User: What kind of surface does this minibinder have to cover on its target, the protein with UniProt accession O43061?

Target: YNHSPEIQRSVYTLTGLAPSSKMAFVTMLTVRAANGENEVENTQQDWYYNSTRLLVHRLVKFKPTKSKYPVVVLAMKGIDQWKLDQLQEDGAIVKVVDPLYAHEVVDDVNDIALLDSRWSMMFTKLRVFEMYEYDRICFLDSDILPIKKMDKVFDVHQLSYSKDSVLFPPTLFYKPRRSIFWRRFTEEFAAYGLTRDDLYPYVFAAVSDPGMWHETPPPFKDYFNAGLFVFKPLKAHYKRLMALARFPKLYDNANMMEQSLLNFAYNSAGAFPWESLDWTFNGLWARKNDLPYLKAVHGKHWQPEGSLGYDEDTSKLWWDAFQEMQTYHDQQRNADLY

Starting binder: SVSRLISEASLLLYLAAWLIRRAERLLKEGDFEEALEWLERALRWLQSALDLIREALELARQLGDEDLIQDAEELIREAEDLLRKAEELIQDARQLAES

Co-folded model of the target and the binder:
Amino acid sequence: YNHSPEIQRSVYTLTGLAPSSKMAFVTMLTVRAANGENEVENTQQDWYYNSTRLLVHRLVKFKPTKSKYPVVVLAMKGIDQWKLDQLQEDGAIVKVVDPLYAHEVVDDVNDIALLDSRWSMMFTKLRVFEMYEYDRICFLDSDILPIKKMDKVFDVHQLSYSKDSVLFPPTLFYKPRRSIFWRRFTEEFAAYGLTRDDLYPYVFAAVSDPGMWHETPPPFKDYFNAGLFVFKPLKAHYKRLMALARFPKLYDNANMMEQSLLNFAYNSAGAFPWESLDWTFNGLWARKNDLPYLKAVHGKHWQPEGSLGYDEDTSKLWWDAFQEMQTYHDQQRNADLY
Amino acid sequence: SVSRLISEASLLLYLAAWLIRRAERLLKEGDFEEALEWLERALRWLQSALDLIREALELARQLGDEDLIQDAEELIREAEDLLRKAEELIQDARQLAES
Repeated sequence: YNHSPEIQRSVYTLTGLAPSSKMAFVTMLTVRAANGENEVENTQQDWYYNSTRLLVHRLVKFKPTKSKYPVVVLAMKGIDQWKLDQLQEDGAIVKVVDPLYAHEVVDDVNDIALLDSRWSMMFTKLRVFEMYEYDRICFLDSDILPIKKMDKVFDVHQLSYSKDSVLFPPTLFYKPRRSIFWRRFTEEFAAYGLTRDDLYPYVFAAVSDPGMWHETPPPFKDYFNAGLFVFKPLKAHYKRLMALARFPKLYDNANMMEQSLLNFAYNSAGAFPWESLDWTFNGLWARKNDLPYLKAVHGKHWQPEGSLGYDEDTSKLWWDAFQEMQTYHDQQRNADLY
Repeated sequence: SVSRLISEASLLLYLAAWLIRRAERLLKEGDFEEALEWLERALRWLQSALDLIREALELARQLGDEDLIQDAEELIREAEDLLRKAEELIQDARQLAES
């Protein structure tokens, strides 16, 4: 099911490929990633840290998948220093960031009850939009495993609109100053002093989220997965995201936190429609038949098969990759001894 | 062009659906006056969308473009469903406001 062409035509004109001179892959490591496992027990592992190491290894060292671009790990304040040191030794650039708590982001504390309390720090992913030193970022959740070269993910369009497109909701509002929707939209831009030149052109691309789908290729759905997206960090877009985040009633219909926010902010009918990336860059619920085409698989494959419905062949692929990484590190230690 | 009319109508339908969903929440919270304002705007957007779609359908038939005809007819069905929902909620809100 493809993205509706008429929605694209009404709001946006694509321009040529976005110019890029400084690109990076960015992933995030949070303290919440360890919350399901007790770090003091010998038989438990911090699998988010382990998967972050695997992602870094696959982009930095493993020849079949390594990238020519740097890999940055945004580490939430509070991660053990030895984990940060190890990620730097693995070849990542490590940057420590302060968390963004829901009570710091959302205006009305009563609206926080609309958010799942387990995800109170999930807004911290928005820190990636402040990395203005890069012309293009590909953000990846730490549970994404590259299985082929990923660098072509940056081949995305610079996005803008025709002069006749509306930047805001249509001006057909019967009572514009009485409409809560129109007033919020106008107040957002006015309160932050944002202009069209601050907001356009922009870059935002992601992979359609088909759910637990089994056809190859999966059908298109007009809702993207926030586990992988490519964008140009722009101050105006960060300000807009933070302004929208204040009002969960606008975006959080399914307790998906930042994914709901991003889908609202870049919805295909709005002022900043998202670009659909090829599905092979973010293999959600990957099955055996998907694997020959995928460039990356996405999921918590270290968990027992069946607990989340993961395919056995995909889980084996993940464990083979993890074992390859461990072998690489063992060989490096032996080389250093000699 | 026919494609532009369809695209503008699709945007109005998307925004109207969003307004209707928000108005439904306002009714549950007892804010029926504000809910009525959102629903009445949704009706105006739905009517504008239907006008655009009907113009697009007429032009698509003149061109003989079967894909555009099917797109327009699907949008009409979506718009009529949304219109029915909005009018049901308006009647509910008016009854609640009078009691």

Reply: It is a patch of helices and loops bearing aromatic, polar and charged side chains. All structures and binding outcomes here are computed, not measured.

User: What happens if the binder takes glutamate 8 to tyrosine, leucine 15 to alanine and arginine 41 to threonine?

Reply: Glu8 and Leu15 lie in helix 1 and Arg41 in helix 2. Their partners are unknown, since the starting binder has no reliable placement. Computed binding stays equally poor, so the start remains the template, the best design so far.

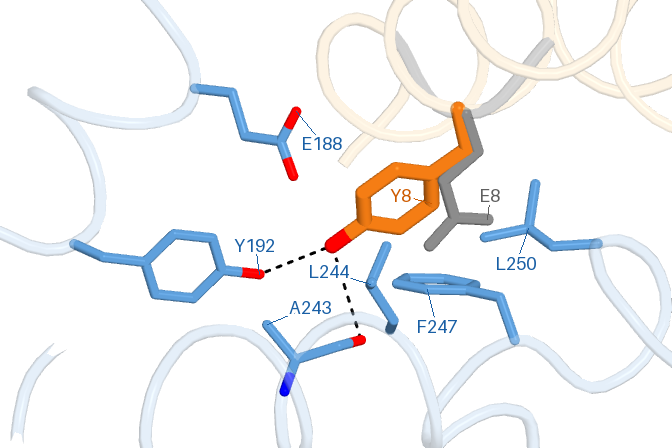
Glutamate 8 to tyrosine near target Tyr192 and Phe247, with the old binder overlaid on the new pose, the old side chain gray, the new orange and target residues blue. Each close-up shows one of several predicted models, with close polar atoms joined by dashes; the text goes by what most predictions agree on, which may be fewer bonds.

User: And tryptophan 45 to tyrosine, aspartate 71 to serine and glutamate 74 to glutamine?

Reply: Binder Trp45, in helix 2, and the other two, in helix 3, also lack known partners. This variant is predicted to bind just as poorly, and the template stays.

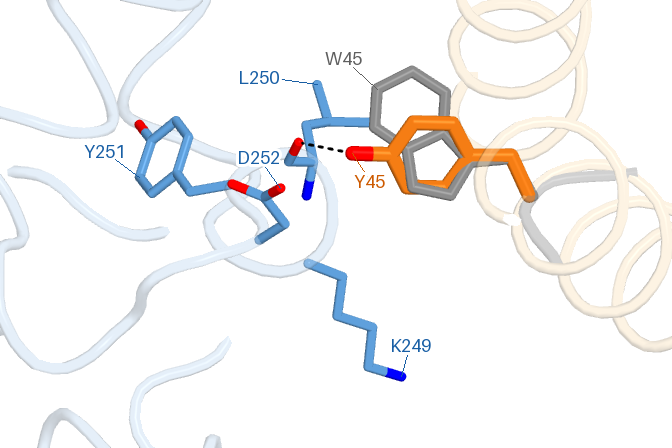
Tryptophan 45 to tyrosine near target Leu250 and Tyr251, with the old binder overlaid on the new pose.

User: What about those helix 3 substitutions with glutamate 8 to serine and alanine 17 to glutamine in helix 1?

Reply: None of the old residues has a dependable contact. Together, the substitutions are predicted to strengthen binding, and all four enter the template. Placement remains uncertain, so contacts cannot explain the gain.

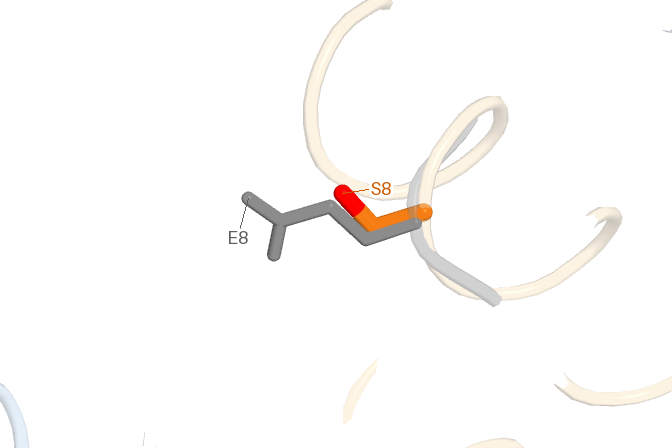
Glutamate 8 to serine, with the binders overlaid and no target residue near enough to draw.

User: How about leucine 11 to isoleucine, tyrosine 14 to phenylalanine and glutamine 17 to serine?

Reply: All sit in helix 1, without established partners. Computed binding goes down, and the variant is dropped. Neither design docks reliably enough to suggest why.

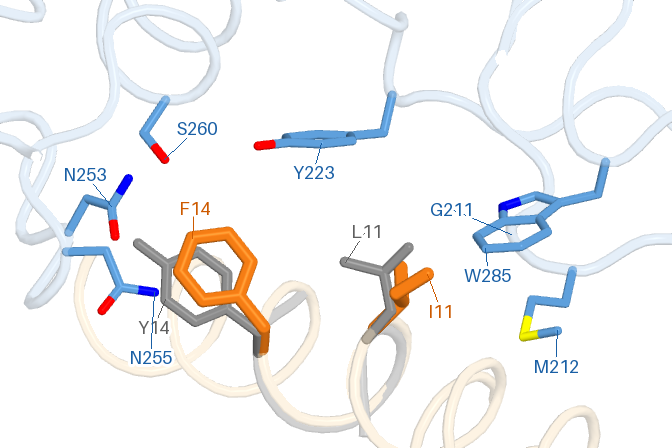
Tyrosine 14 to phenylalanine and leucine 11 to isoleucine near target Met212, Tyr223 and Trp285, with the binders overlaid.

User: And serine 3 to arginine, leucine 11 to isoleucine and glutamate 29 to arginine?

Reply: These helix 1 residues have no defined contacts beforehand. Predicted binding is about the same, so the template stays. The variant does settle into position, however: binder Arg3 rests against target Trp82, and Ile11 against target Gln45, Trp47, Asn50 and Phe322. Arg29 finds no lasting partner.

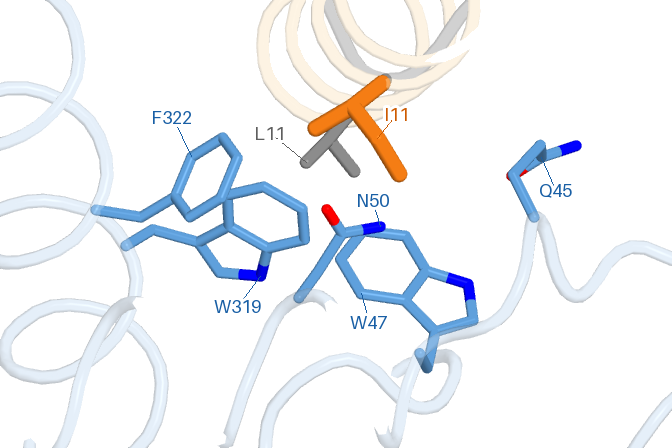
Leucine 11 to isoleucine among target Gln45, Trp47, Asn50, Trp319 and Phe322.

User: What does tyrosine 14 to methionine do alone?

Reply: The template's Tyr14 still has no assignable partner. The substitution is predicted to impair binding and is discarded. Trading a flat ring for a flexible chain may cost packing, but no trustworthy structure shows it.

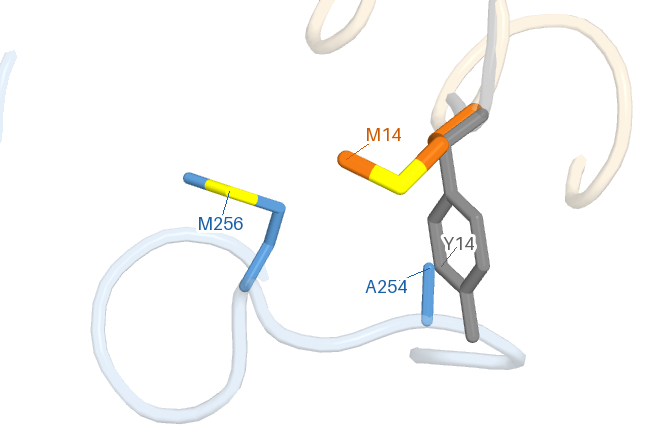
Tyrosine 14 to methionine near target Ala254 and Met256, with the binders overlaid.

User: And tryptophan 38 to glutamate?

Reply: Binder Trp38 sits in helix 2, its contacts unknown. The variant is predicted to bind far more tightly and becomes the template. It has a definite placement, though Glu38 only grazes target Lys316. A negative charge may suit that lysine, or removing the bulky ring may let the helices seat; so faint a contact hardly explains the gain by itself.

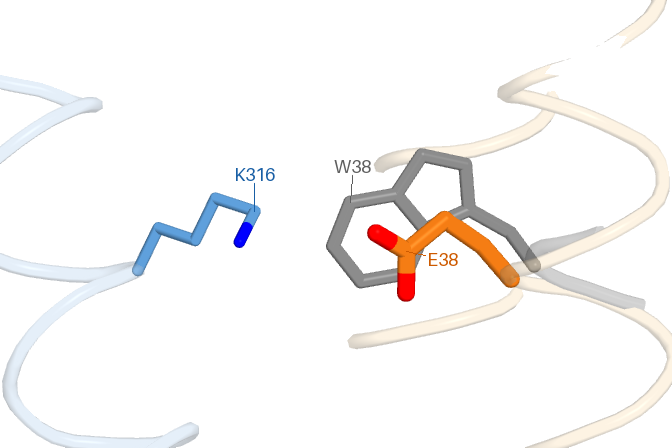
Tryptophan 38 to glutamate beside target Lys316.

User: What about serine 10 to glycine?

Reply: Ser10, in binder helix 1, hydrogen-bonds to target Gln45. Computed binding goes down, so serine stays. Gly10 merely brushes target Asn42 and Gln45, and binder Trp18 loses target Ser315, although binder Ser7 and Tyr14 gain contacts. Glycine removes the hydroxyl and probably loosens the helix.

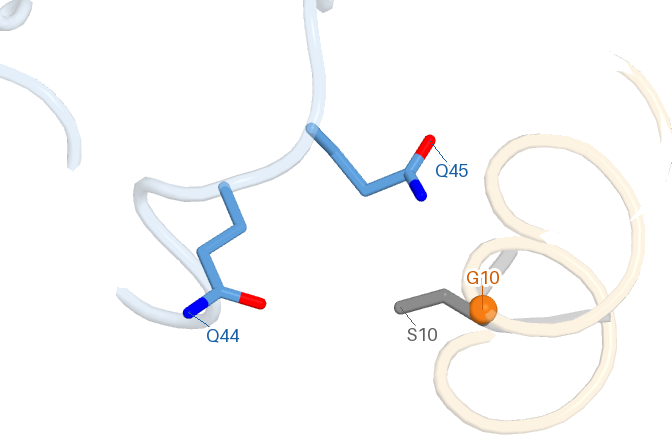
Serine 10 to glycine beside target Gln44 and Gln45.

User: And arginine 4 to lysine?

Reply: Arg4, in helix 1, lies against target Trp82, hydrogen-bonds to Gln86 and forms a salt bridge with Glu89. Lysine is predicted to weaken binding, and the template stands. It keeps the Trp82 and Gln86 contacts but loses Glu89, perhaps through its shorter reach. Binder Arg22 also loses its bridge to target Glu312, and these losses may outweigh contacts gained elsewhere.

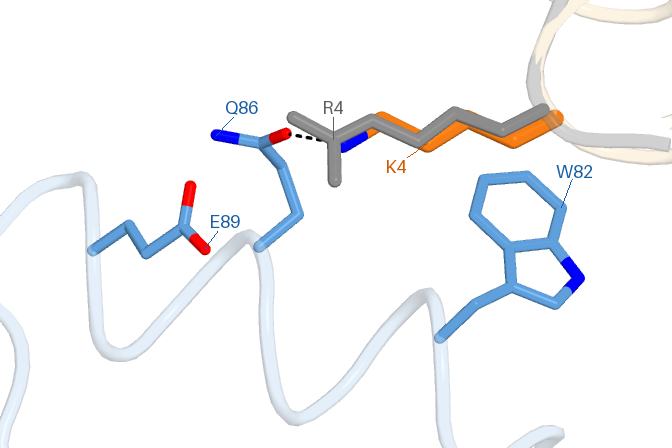
Arginine 4 to lysine beside target Trp82, Gln86 and Glu89.

User: What if arginine 4 to lysine comes with leucine 11 to isoleucine and glutamate 29 to arginine?

Reply: Arg4 has those same partners, Leu11 nestles against target Gln45, Trp47, Asn50 and Phe322, and Glu29 touches nothing consistently. Computed binding goes up, and all three join the template.

Ile11 keeps leucine's partners, and Arg29 just reaches target Glu312. Lys4 again lacks the bridge, and binder Ser10 loses its hydrogen bond. Since lysine alone is unfavorable, the benefit plausibly involves isoleucine's shape or a positive charge near Glu312, which this variant cannot separate.

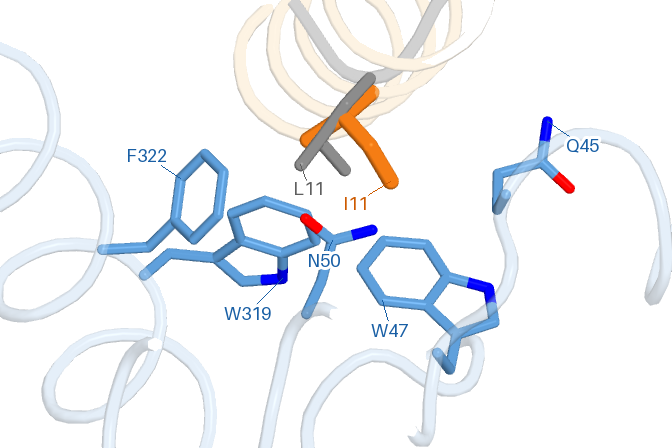
Leucine 11 to isoleucine against target Gln45, Trp47, Asn50 and Phe322.

User: How does tryptophan 45 to asparagine fare?

Reply: Binder Trp45 hydrogen-bonds to target Gln323 and lies across Gln323 and Gln326. The variant is predicted to bind far more weakly and is dropped. Asn45 keeps the hydrogen bond but loses the packing, while binder Leu12 and Leu15 part from target Gln326 and Gln323, respectively. The ring's broad surface seems to be what matters.

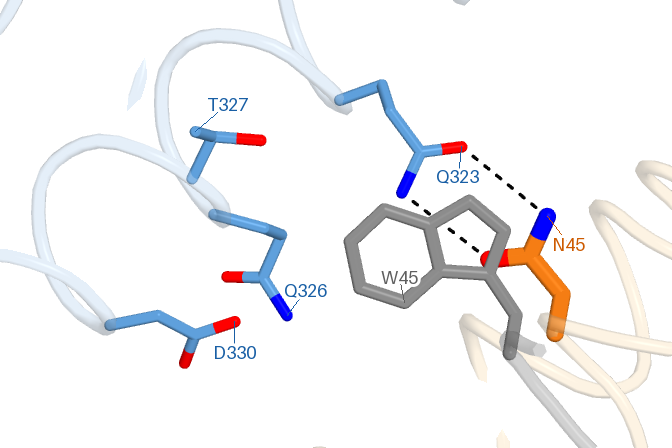
Tryptophan 45 to asparagine near target Gln323, Gln326, Thr327 and Asp330.

User: And tyrosine 14 to phenylalanine with glutamate 34 to serine?

Reply: Tyr14 presses against target Gln45, Trp47 and Trp319 and hydrogen-bonds to the backbone of Trp302. Glu34, in binder helix 2, has no regular partner. The pair is predicted to impair binding and is not kept. Phe14 retains target Trp47 and Trp319 but loses Gln45 and the hydrogen bond, so the missing hydroxyl may contribute.

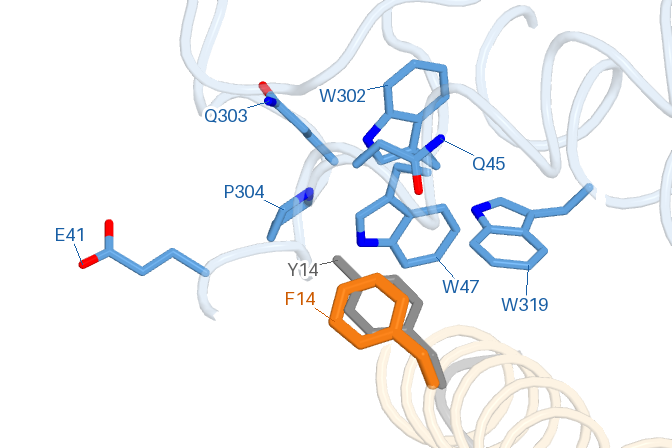
Tyrosine 14 to phenylalanine among target Gln45, Trp47, Trp302 and Trp319.

User: Suppose serine 8 to glutamate accompanies those two substitutions?

Reply: Binder Ser8 makes no persistent contact, and Tyr14 and Glu34 start as before. Computed binding is about level with the template, which stays. Glu8 skims target Gln86, Phe14 now reaches target Gln45, and binder Ser10 and Ile11 gain packing. Glutamate appears to offset the pair's cost, possibly through these small shifts.

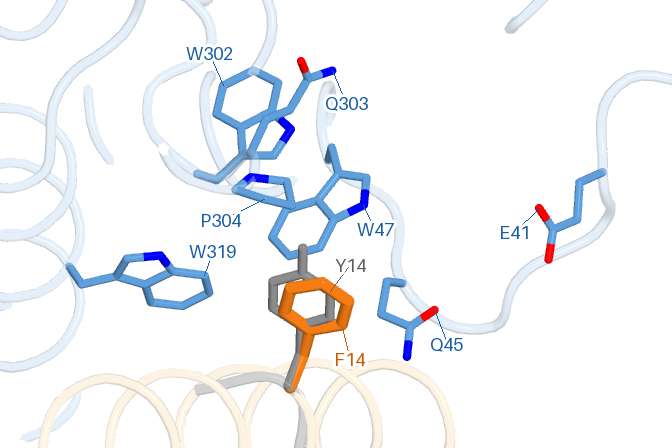
Tyrosine 14 to phenylalanine near target Glu41, Gln45, Trp47 and Trp319.

User: What about serine 3 to arginine with glutamate 34 to serine?

Reply: Ser3 lightly touches target Trp82, while Glu34 has no stable contact. This variant is predicted to bind slightly more tightly and becomes the template. Arg3 still only grazes Trp82, Ser34 stays unpartnered, and binder Ser10 gains packing against target Gln44. The contacts do not clearly credit either substitution.

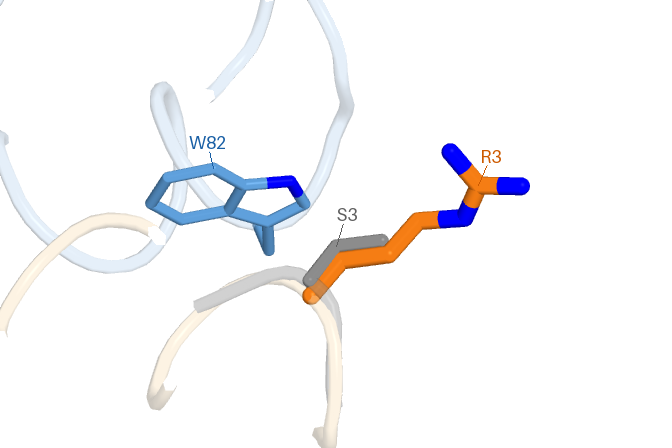
Serine 3 to arginine beside target Trp82.

User: And tyrosine 14 to leucine with leucine 15 to asparagine?

Reply: In this template, Tyr14 rests on target Trp47 and Trp319, and Leu15 on target Trp319, Phe322 and Gln323. Computed binding goes down sharply, and the variant is rejected. It no longer docks reliably. Removing a ring and putting a polar amide against aromatic residues probably disrupts the hydrophobic center, though each substitution's share is unknown.

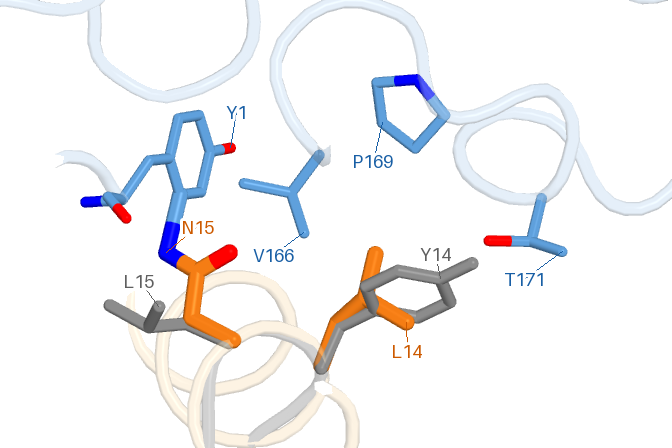
Tyrosine 14 to leucine and leucine 15 to asparagine near target Val166 and Pro169, with the binders overlaid.

User: How about serine 8 to glutamate, tyrosine 14 to phenylalanine and glutamine 17 to serine?

Reply: Of these, only Tyr14 steadily engages the target, at Trp47 and Trp319. Predicted binding hardly changes, and the template is retained. Phe14 keeps both tryptophans and adds target Gln45, while Glu8 and Ser17 have no lasting partners. In this combination, the ring appears sufficient without its hydroxyl.

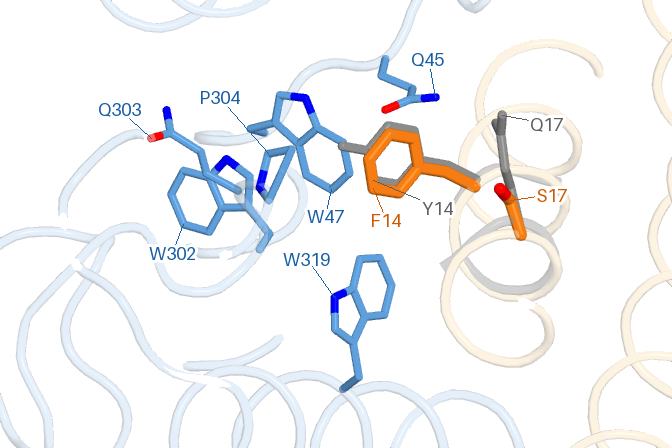
Tyrosine 14 to phenylalanine and glutamine 17 to serine, with target Gln45, Trp47, Trp302 and Trp319.

User: Which design is best overall, and what does this target want?

Reply: The current template, which is predicted to bind far more tightly than the start. It carries Arg3, Lys4, Ser8, Ile11, Gln17, Arg29, Ser34, Glu38, Ser71 and Gln74.

Final binder: SVRKLISSASILLYLAQWLIRRAERLLKRGDFESALEELERALRWLQSALDLIREALELARQLGDEDLIQSAEQLIREAEDLLRKAEELIQDARQLAES

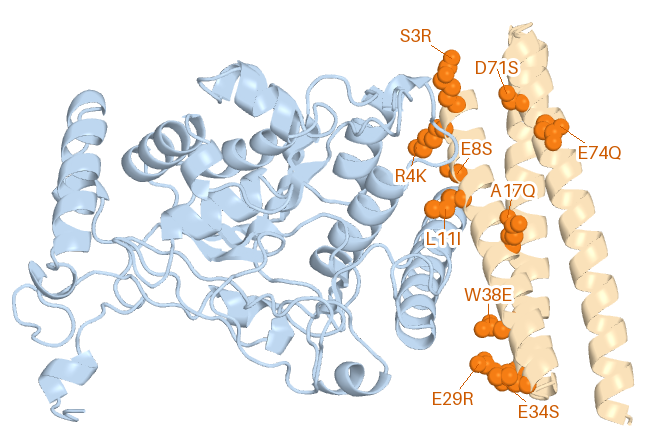
The final complex, with the target pale blue, the binder pale orange and side chains that differ from the start as orange spheres.

The predictions favor a hydrophobic center on binder helix 1: branched side chains at 11 and 15 and aromatic rings at 14 and 18, covering target Trp47, Trp319 and Phe322. Alongside, binder Trp45 spreads over target Gln323 and Gln326. At binder position 38, glutamate is strongly preferred to tryptophan.

Polar contacts form the rim, though most are not tested individually. Binder Arg22, Arg25 and Arg29 pair with target Glu312, and Arg25 also with target Glu305. Binder Arg41 and Glu55 bridge to target Asp320 and Arg333, respectively. A long, positive side chain at binder position 4 meets target Trp82 and Gln86, with arginine favored over lysine when compared alone.

The predictions argue against glycine at binder position 10, a small polar replacement for Trp45, and giving up the ring at 14 together with the leucine at 15.